# Designing a Minibinder Against a Viral Rpb5-Like Domain

The target is the RNA polymerase subunit H/Rpb5 C-terminal domain-containing protein from Kaumoebavirus, a giant virus. The binder is an 81-residue minibinder.

Target sequence: MDFAKHMRNNSYCLIECVDGDKKISLLILEPGSAYVKKSADFNKLLEKYGADSAELIAITKEPLNTHINNKIRKFLEDNTTRVHNYLYRVFLYDFSNSKHCTYVKLSEEEQKAVREEFLVSNQNFSKARSYDPDVIWLGVGKGNIVKIIRDSEVTGTSVAYREIV

Starting binder sequence: GDDDDDVEEIDVAFTLNGKTITLHLEFSIDDDGNFTIKLTSTNDGIVLKVEVFDADGSVKSYDVILSPGSTIEFSLPRARR

Computed backbone of the complex, before any changes:
């Protein structure tokens, strides 16, 4: 058996607030970790920290999925621990840091449609240089329009366009 | 909202032995790309144990006594590189 495929090295933060013989446990889970994706992995934390706590609070970017909620429901059948989920809404994307943006090459027809839309709405294009590291690998020359897709966990997917100069 | 760089904040409230405790949490990405947590207590004399479980399986542990308005800051290492 390949244990490497079943063992994930994921970080998390546990904060325990203790007063006398009672404890509240807070689990801060990183977006995209196995602990928020896979109910079996979340359940390991629930079993490890839940039973000896008066309350377990999972702090996540998005609501816990249905499979995780089913694990919580099953846990609550045998335990008096309160389990809550708090959401943090973190804008992890930085427009000056293109790691959060996907640049997409557009066909001639797509570019024409975008130019017509901007003309009708009386908008000007933002600019990007042809030698910009995020642009150069696309093979897009000056005068072309690129599409930029930004994914935000709070607002969803957004689209912007830039003209290469 | 603002589409630029944002630090997200949340207050987490819970009751322990009849007292309501509120922890203020700020989340950000540091210069190395690590998920960073800044913890501030609004209550006096809160005792916390903070454990950070690293992607390589190591654990860093802190015993923290917070005064009102004091903060600590720590980072979660990336799960993948």
């Amino acid at each position: 058996m390949d244990f490497a495929k079943h063992m994930r090295n994921n970080s998390y933060c546990l904060i325990e607030c203790v007063d006398g013989d009672k404890k509240i446990s807070l689990l801060i889970l990183e977006p995209g970790s196995a602990y928020v994706k896979k109910s079996a992995d979340f359940n390991k934390l629930l079993e490890k920290y839940g039973a000896d706590s008066a309350e377990l609070i999972a702090i996540t970017k998005e609501p816990l999925n249905t499979h995780i909620n089913n694990k919580i429901r099953k846990f609550l059948e045998d335990n008096t621990t309160r389990v809550h989920n708090y959401l943090y809404r973190v804008f992890l994307y930085d427009f000056s840091n293109s790691k959060h943006c996907t640049y997409v090459k557009l066909s001639e027809e797509e570019q024409k449609a975008v130019r017509e839309e901007f003309l009708v709405s009386n908008q000007n294009f933002s600019k990007a240089r042809s030698y910009d590291p995020d642009v150069i690998w696309l093979g897009v020359g000056k005068g072309n329009i690129v599409k930029i897709i930004r994914d935000s966990e709070v607002t969803g997917t957004s689209v912007a366009y830039r003209e290469i100069v | 909202g603002d589409d630029d760089d944002d630090v997200e904040e949340i207050d987490v409230a819970f009751t322990l032995n009849g007292k309501t405790i509120t922890l203020h949490l700020e989340f950000s990405i540091d210069d190395d790309g690590n998920f960073t947590i800044k913890l501030t207590s609004t209550n006096d004399g809160i005792v916390l144990k903070v454990e950070v479980f690293d992607a390589d399986g190591s654990v860093k542990s802190y015993d923290v006594i917070l005064s009102p308005g004091s903060t600590i800051e720590f980072s979660l290492p990336r799960a993948r590189r």

Structures and outcomes alike are computed: no laboratory measurement stands behind them, and each effect is called from how a structure prediction model rates the interface.

The site is built largely from target strands. Target residues Tyr12 to Asp19 form one stretch, which mixes hydrophobic side chains with the acidic Glu16 and Asp19. Beside it lie the greasy Ile24, Leu26 and Ile57, the basic Lys22 and Lys23, and the aromatic Tyr86 and Tyr88. The binder's strand 1 (around residues 8 to 16) lays side chains across this surface, and binder Asn17 follows in a loop. Its strand 4 (around 48 to 53) pairs backbone to backbone with target Tyr12, Leu14 and Glu16.

Each candidate below carries two mutations and is compared with the template, the best design so far.

## 1. p.Leu16Ile with p.Lys49Arg

The candidate combines p.Leu16Ile in strand 1 with p.Lys49Arg in strand 4. The pair is computed to be favorable and becomes the new template. Leu16 lies against target Cys17, Val18, Asp19, Lys22 and Ile24; Ile16 keeps all five and adds Lys23. Arg49 preserves both the positive charge and the backbone pairing with target Glu16. These differences are small, so the contacts only partly explain the gain, and neither mutation can claim it alone.

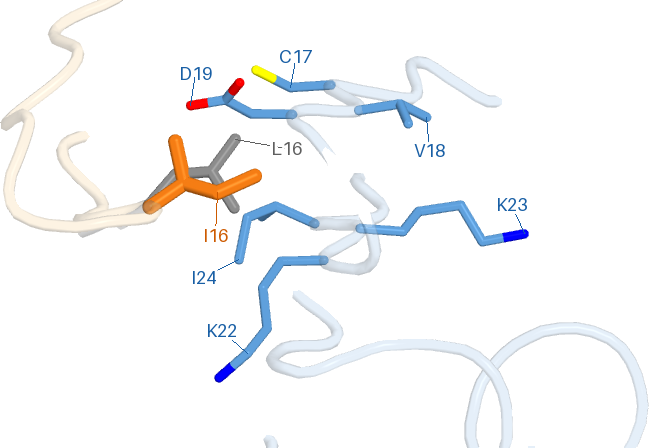
Close-up of p.Leu16Ile, with the old side chain in gray, the new one in orange, and target residues Cys17, Val18, Asp19, Lys22, Lys23 and Ile24 in blue. Throughout, dashed lines are the polar contacts of just the one model drawn; the text goes by what most predictions agree on, which may be fewer bonds.

## 2. p.Val12Pro with p.Asn17Asp

Here p.Val12Pro in strand 1 joins p.Asn17Asp in the following loop. Predicted binding is much weaker, and the template stays. In the template, Val12 fills a hydrophobic patch of target Leu26, Ile57 and Tyr86, while the Asn17 side chain hydrogen-bonds to Asp19 and to its backbone. The candidate's modelled pose is too uncertain to say what replaces these contacts. One likely problem is charge, since Asp17 would bring a negative group toward the target's own Asp19.

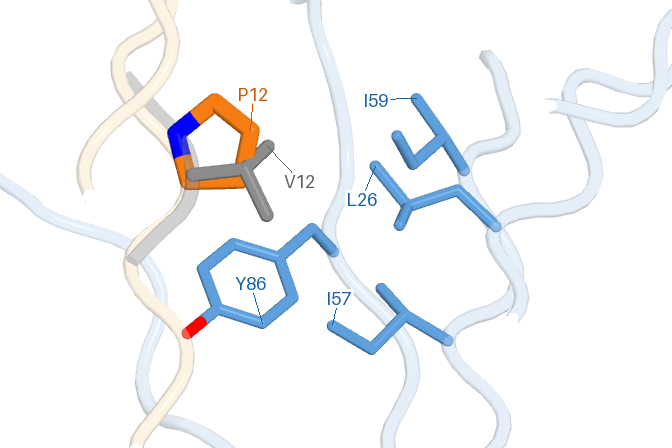
Close-up of p.Val12Pro laid onto the earlier design's pose, with target residues Leu26, Ile57, Ile59 and Tyr86.

## 3. p.Asn17Asp with p.Glu51Lys

The same p.Asn17Asp now comes with p.Glu51Lys in strand 4. The candidate falls far behind in the prediction, leaving the template unchanged. Lys51 looks sensible locally: it swaps a like-charge clash near target Glu16 for a salt bridge and keeps the backbone pairing with Leu14. Asp17, however, loses both hydrogen bonds and sits near Asp19, though it gains a salt bridge with Lys22. The pose also shifts, and Ile16 gives up Cys17 and Val18. Repulsion between Asp17 and Asp19 probably contributes.

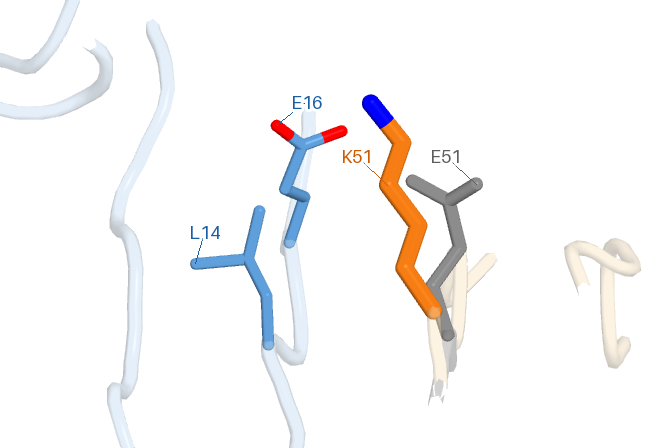
Close-up of p.Glu51Lys, with target residues Leu14 and Glu16.

## 4. p.Asp2Leu with p.Ile16Leu

This candidate pairs p.Asp2Leu, near the binder's N-terminus, with p.Ile16Leu, which restores the starting residue. Predicted binding is reduced, and the template is kept. Residue 2 has no steady contact with the target before or after. Leu16 holds on to Cys17, Val18, Asp19, Lys22 and Ile24 but loses Lys23. That loss is modest, and the contacts do not settle which mutation matters more.

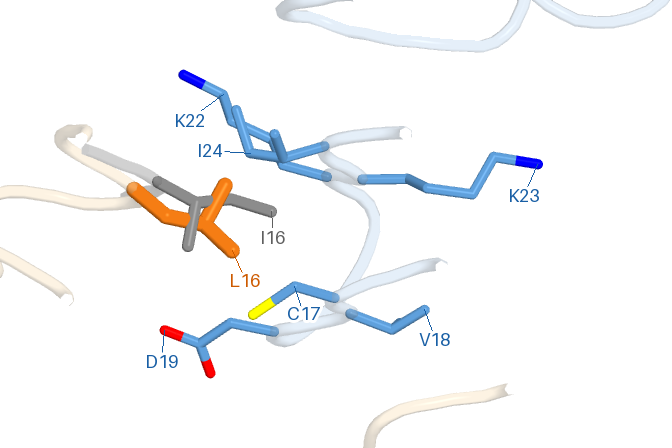
Close-up of p.Ile16Leu, with the old binder laid onto the new pose and target residues Cys17, Val18, Asp19, Lys22, Lys23 and Ile24.

## 5. p.Val12Ile with p.Ile16Glu

Two strand 1 positions change together, p.Val12Ile and p.Ile16Glu. The combination is computed to be strongly unfavorable, so the template stands. Val12 had been covering target Leu26, Ile57 and Tyr86, and Ile16 had been spread from Cys17 to Ile24. No trustworthy pose emerges for the candidate. Glu16 probably suffers from putting a charge where a greasy side chain had met Val18 and Ile24, with Asp19 close by.

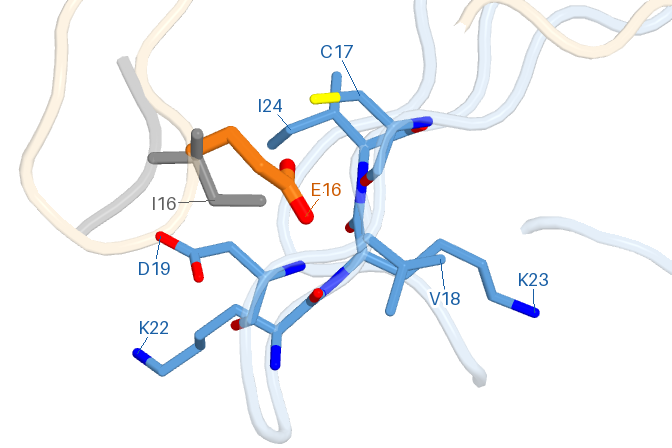
Close-up of p.Ile16Glu laid onto the earlier design's pose, with target residues Cys17, Val18, Asp19, Lys22, Lys23 and Ile24.

## 6. p.Ile16Phe with p.Arg80Glu

The mutations are p.Ile16Phe in strand 1 and p.Arg80Glu near the C-terminus. Predicted binding drops sharply, and the template remains. Phe16 still reaches Cys17, Val18, Asp19, Lys22 and Ile24, losing only Lys23. The pose shifts, though: Asn17 loses its hydrogen bond to the Asp19 backbone, and binder Lys19 loses a salt bridge with Asp19. The larger ring may be crowding its neighbors. Arg80 had only a marginal contact with target Arg8, and Glu80 has none that lasts.

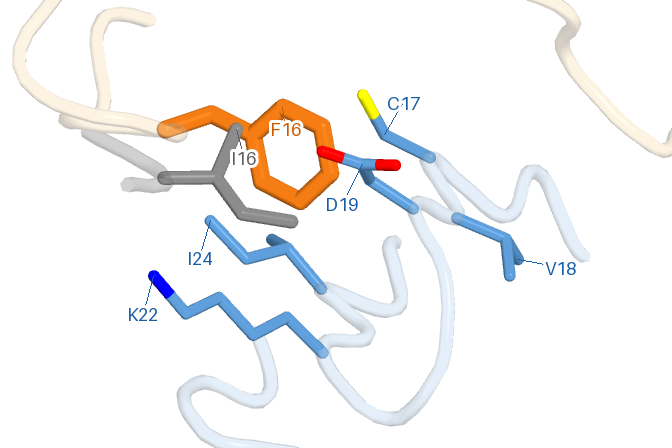
Close-up of p.Ile16Phe, with the old binder laid onto the new pose and target residues Cys17, Val18, Asp19, Lys22 and Ile24.

## 7. p.Ile46Leu with p.Phe53Ile

Both mutations fall in strand 4: p.Ile46Leu and p.Phe53Ile. Predicted binding is essentially unchanged, and the template is retained. Leu46 settles more firmly against target Cys17. Ile53 keeps its backbone pairing and side-chain contact with Tyr12 but loses Leu14. It seems that an aliphatic side chain can stand in for the aromatic ring here, at least beside Leu46.

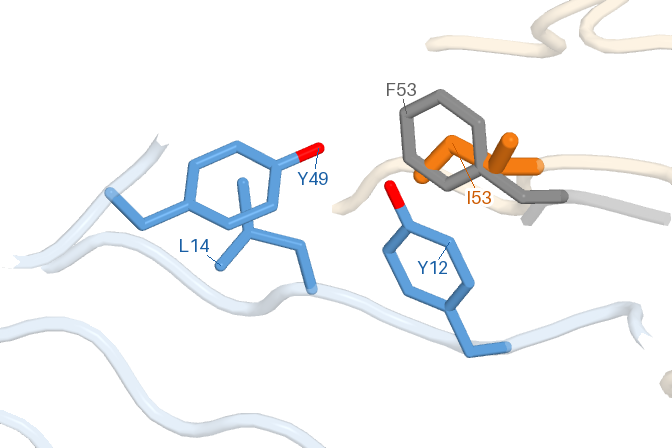
Close-up of p.Phe53Ile, with target residues Tyr12, Leu14 and Tyr49.

## 8. p.Val47Lys with p.Phe53Val

Strand 4 changes again, with p.Val47Lys and p.Phe53Val. The candidate comes out ahead in the prediction and becomes the new template, carrying Lys47 and Val53 forward. Val53 keeps Tyr12 through both backbone and side chain, without Leu14. Lys47 makes only light contact with target Glu16 and Cys17; its positive charge near Glu16 may help. Several contacts elsewhere disappear, including the salt bridge from Lys19 to Asp19, so the contact list does not fully account for the gain.

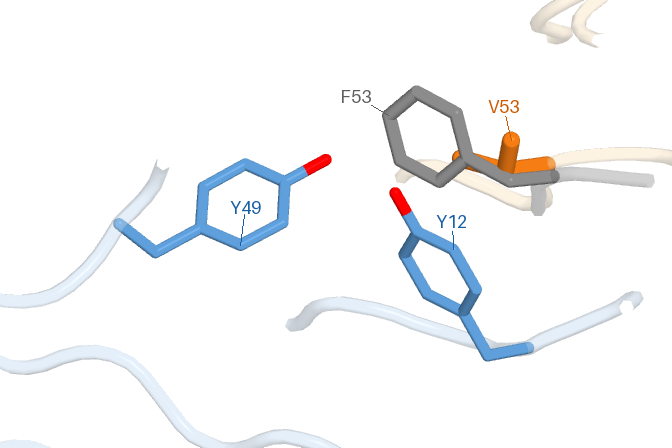
Close-up of p.Phe53Val, with the old binder laid onto the new pose and target residues Tyr12 and Tyr49.

## 9. p.Ile37Glu with p.Lys47Leu

Strand 3 receives p.Ile37Glu, and strand 4 receives p.Lys47Leu. Predicted binding is far weaker, and the template holds. Ile37 had rested on target Cys13 and Ile28; Glu37 only grazes Ile28. A charged side chain is poorly suited to that hydrophobic spot, which is a likely part of the loss. Leu47 gains backbone pairing with Val18, while binder Glu8 loses its salt bridge with target Lys61.

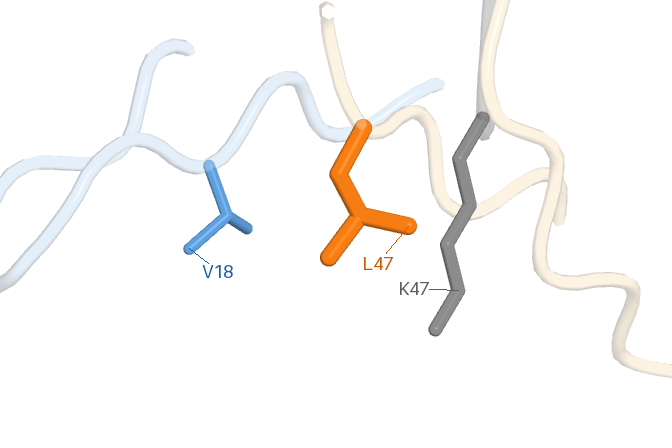
Close-up of p.Lys47Leu, with target residue Val18.

## 10. p.Val12Met with p.Val52Trp

The candidate carries p.Val12Met in strand 1 and p.Val52Trp in strand 4. It is computed to be strongly unfavorable, and the template is not replaced. Met12 touches the same target residues as Val12: Leu26, Ile57, Ile59 and Tyr86. Trp52 makes only light contact with Tyr12 and Cys13. The pose moves, however, and Ala13 loses its backbone hydrogen bond to Tyr86. The added bulk may be forcing that movement, but the two mutations cannot be separated.

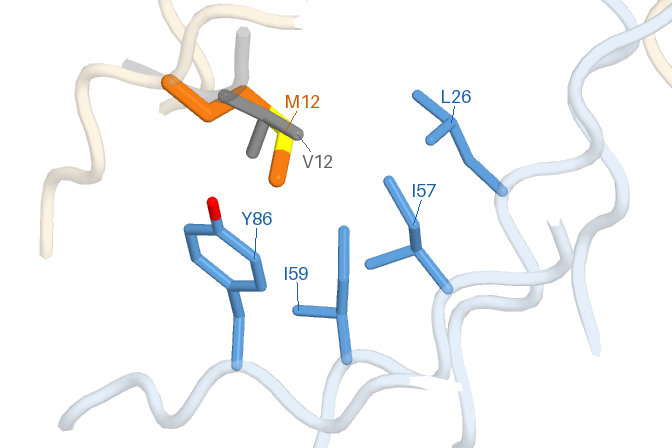
Close-up of p.Val12Met, with the old binder laid onto the new pose and target residues Leu26, Ile57, Ile59 and Tyr86.

## 11. p.Ile16Leu with p.Phe27Met

p.Ile16Leu returns, now beside p.Phe27Met in strand 2. Predicted binding is weaker, and the template keeps its place. Leu16 touches the same five target residues as Ile16. Phe27 had covered Ile28 and Tyr88, whereas Met27 keeps only Tyr88. Losing an aromatic surface there may hurt, although the pose also shifts and residue 16 has changed as well.

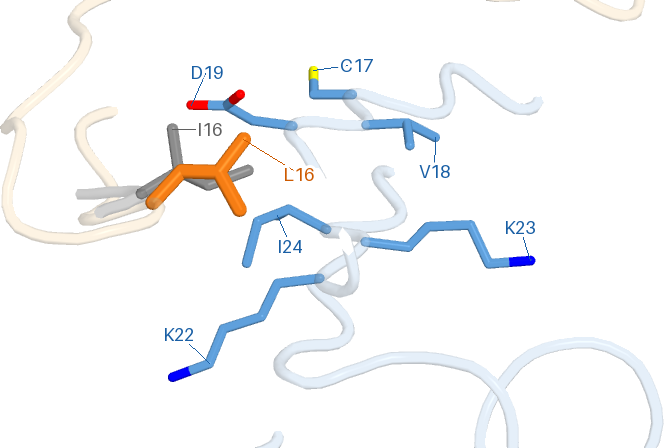
Close-up of p.Ile16Leu, with target residues Cys17, Val18, Asp19, Lys22, Lys23 and Ile24.

## 12. p.Asn17Asp with p.Leu25Thr

p.Asn17Asp appears with another partner, p.Leu25Thr in strand 2. The candidate lands far behind the template, which stays. Asn17 had supplied hydrogen bonds to Asp19 and its backbone, plus contact with Lys22. Leu25 had only brushed target Ile15, Ile28 and Ile59. The new pose is too unsure to read, but a negative charge facing Asp19 is again a plausible cause.

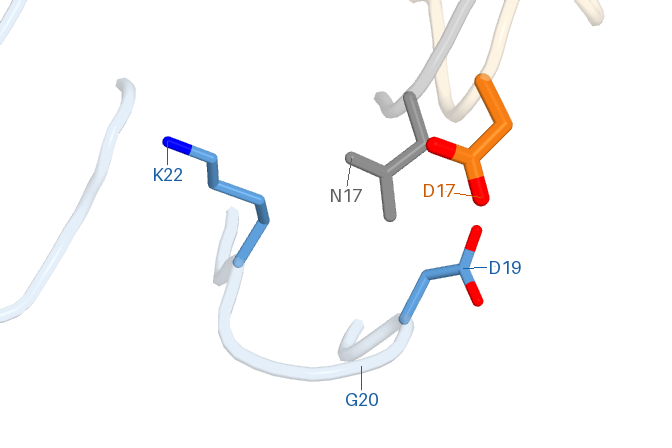
Close-up of p.Asn17Asp laid onto the earlier design's pose, with target residues Asp19, Gly20 and Lys22.

## 13. p.Ile29Val with p.Leu76Phe

The mutations are p.Ile29Val in strand 2 and p.Leu76Phe in a loop near the C-terminus. Predicted binding is reduced, and the template is unchanged. Val29 no longer holds target Met1 and Phe3, perhaps because it is shorter. Phe76 keeps Cys13 but loses Tyr12. Either loss could matter.

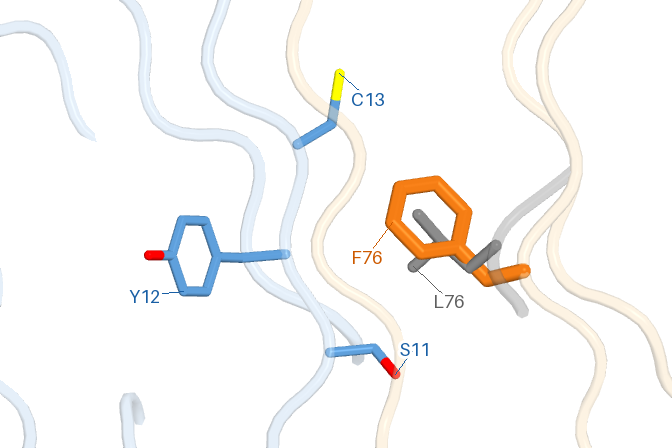
Close-up of p.Leu76Phe, with the old binder laid onto the new pose and target residues Ser11, Tyr12 and Cys13.

## 14. p.Glu8Asp with p.Ala13Pro

Strand 1 takes p.Glu8Asp and p.Ala13Pro. The pair is computed to be favorable, and both residues enter the new template. Asp8 gives up the salt bridge with Lys61 and the contact with Leu92, but its side chain hydrogen-bonds to the Arg89 backbone. Pro13 replaces a backbone hydrogen bond to Tyr86 with side-chain contact on the same residue. A nonpolar ring against an aromatic one is a reasonable match, though the gain belongs to the pair.

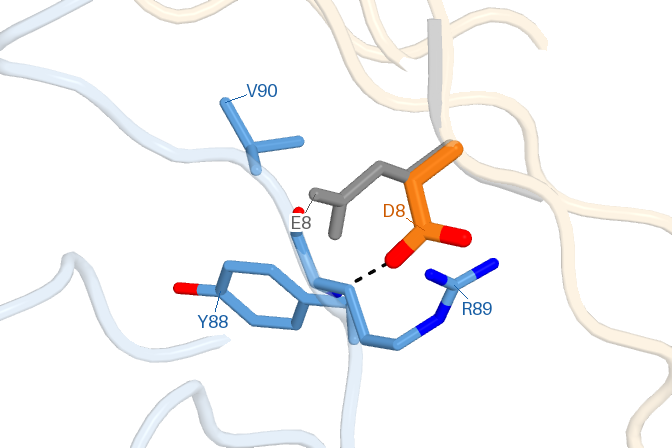
Close-up of p.Glu8Asp, with the old binder laid onto the new pose and target residues Tyr88, Arg89 and Val90.

## 15. p.Gly33Asp with p.Leu48Tyr

p.Gly33Asp, in strand 3, accompanies p.Leu48Tyr in strand 4. Predicted binding is strongly reduced, and the template stands. Residue 33 has no steady target contact in either design. Leu48 had covered Ile15 and Cys17; Tyr48 keeps only Cys17. The pose shifts, costing Val12 its contact with Leu26 and Phe14 its contact with Ile57. Tyrosine is probably too large and polar for this spot.

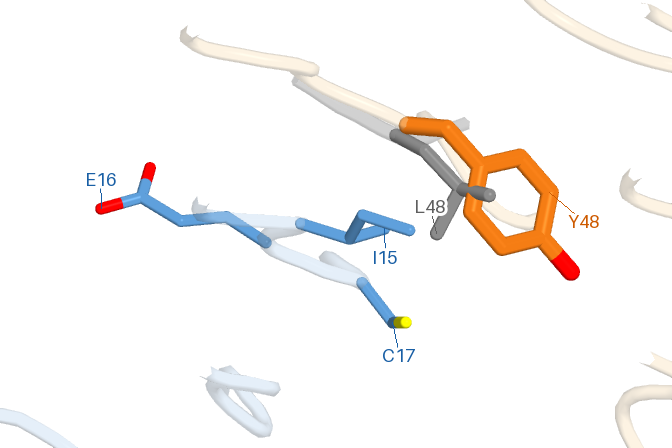
Close-up of p.Leu48Tyr, with the old binder laid onto the new pose and target residues Ile15, Glu16 and Cys17.

## 16. p.Asn17Thr with p.Leu25Gln

The candidate joins p.Asn17Thr in the loop to p.Leu25Gln in strand 2. It comes out far behind in the prediction, and the template is kept. Thr17 is neutral, so charge repulsion cannot be the explanation here. It is, however, smaller than asparagine and lacks the amide, so it may not replace the contacts with Asp19 and Lys22. No dependable pose shows what happens instead, and Gln25 may contribute.

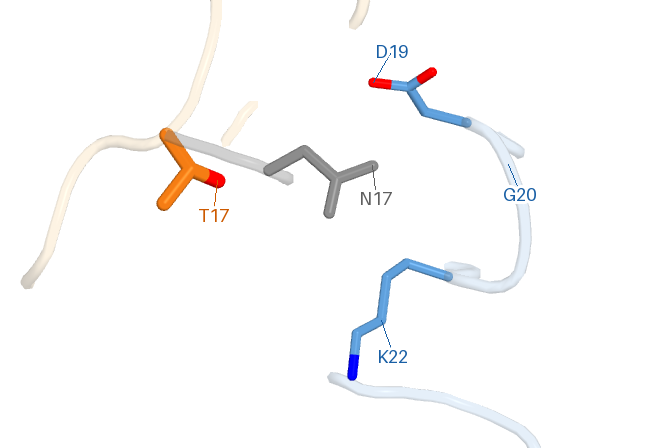
Close-up of p.Asn17Thr laid onto the earlier design's pose, with target residues Asp19, Gly20 and Lys22.

## The best design and what the target wants

The overall best is the template set by p.Glu8Asp with p.Ala13Pro. It also carries Ile16, Lys47, Arg49 and Val53, and its predicted binding is much stronger than the starting design's.

Final binder sequence: GDDDDDVDEIDVPFTINGKTITLHLEFSIDDDGNFTIKLTSTNDGIKLRVEVVDADGSVKSYDVILSPGSTIEFSLPRARR

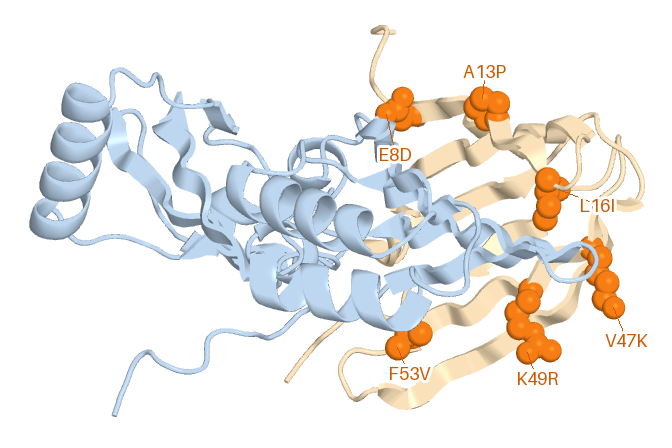
The whole final complex, with the target in pale blue, the binder in pale orange, and the side chains that differ from the start as orange spheres.

The predictions favor a binder that matches the target's hydrophobic strands with compact, greasy side chains. At position 12, valine serves the patch of target Leu26, Ile57 and Tyr86; proline, isoleucine and methionine all came with large losses, each beside a second mutation. At 16, isoleucine is favored over leucine, while glutamate and phenylalanine accompany much larger drops. Positions 37 and 48 appear to want aliphatic residues, and 27 an aromatic one, each judged from a single paired change.

Asn17 is the clearest polar requirement. Aspartate fails with three different partners and threonine with one, which points to a neutral amide near target Asp19. Position 53 is more forgiving: isoleucine is neutral and valine belongs to a winning pair, probably because the backbone pairing with Tyr12 persists.

Lys47 and Arg49 suit the neighborhood of target Glu16, and Asp8 and Pro13 suit that of Arg89 and Tyr86, but all four gained their places in pairs. What the predictions disfavor is negative charge near Asp19, charge on the hydrophobic patches, and extra bulk in the tightly filled strands. A sensible local contact, such as Lys51 with Glu16, does not guarantee a better predicted interface overall.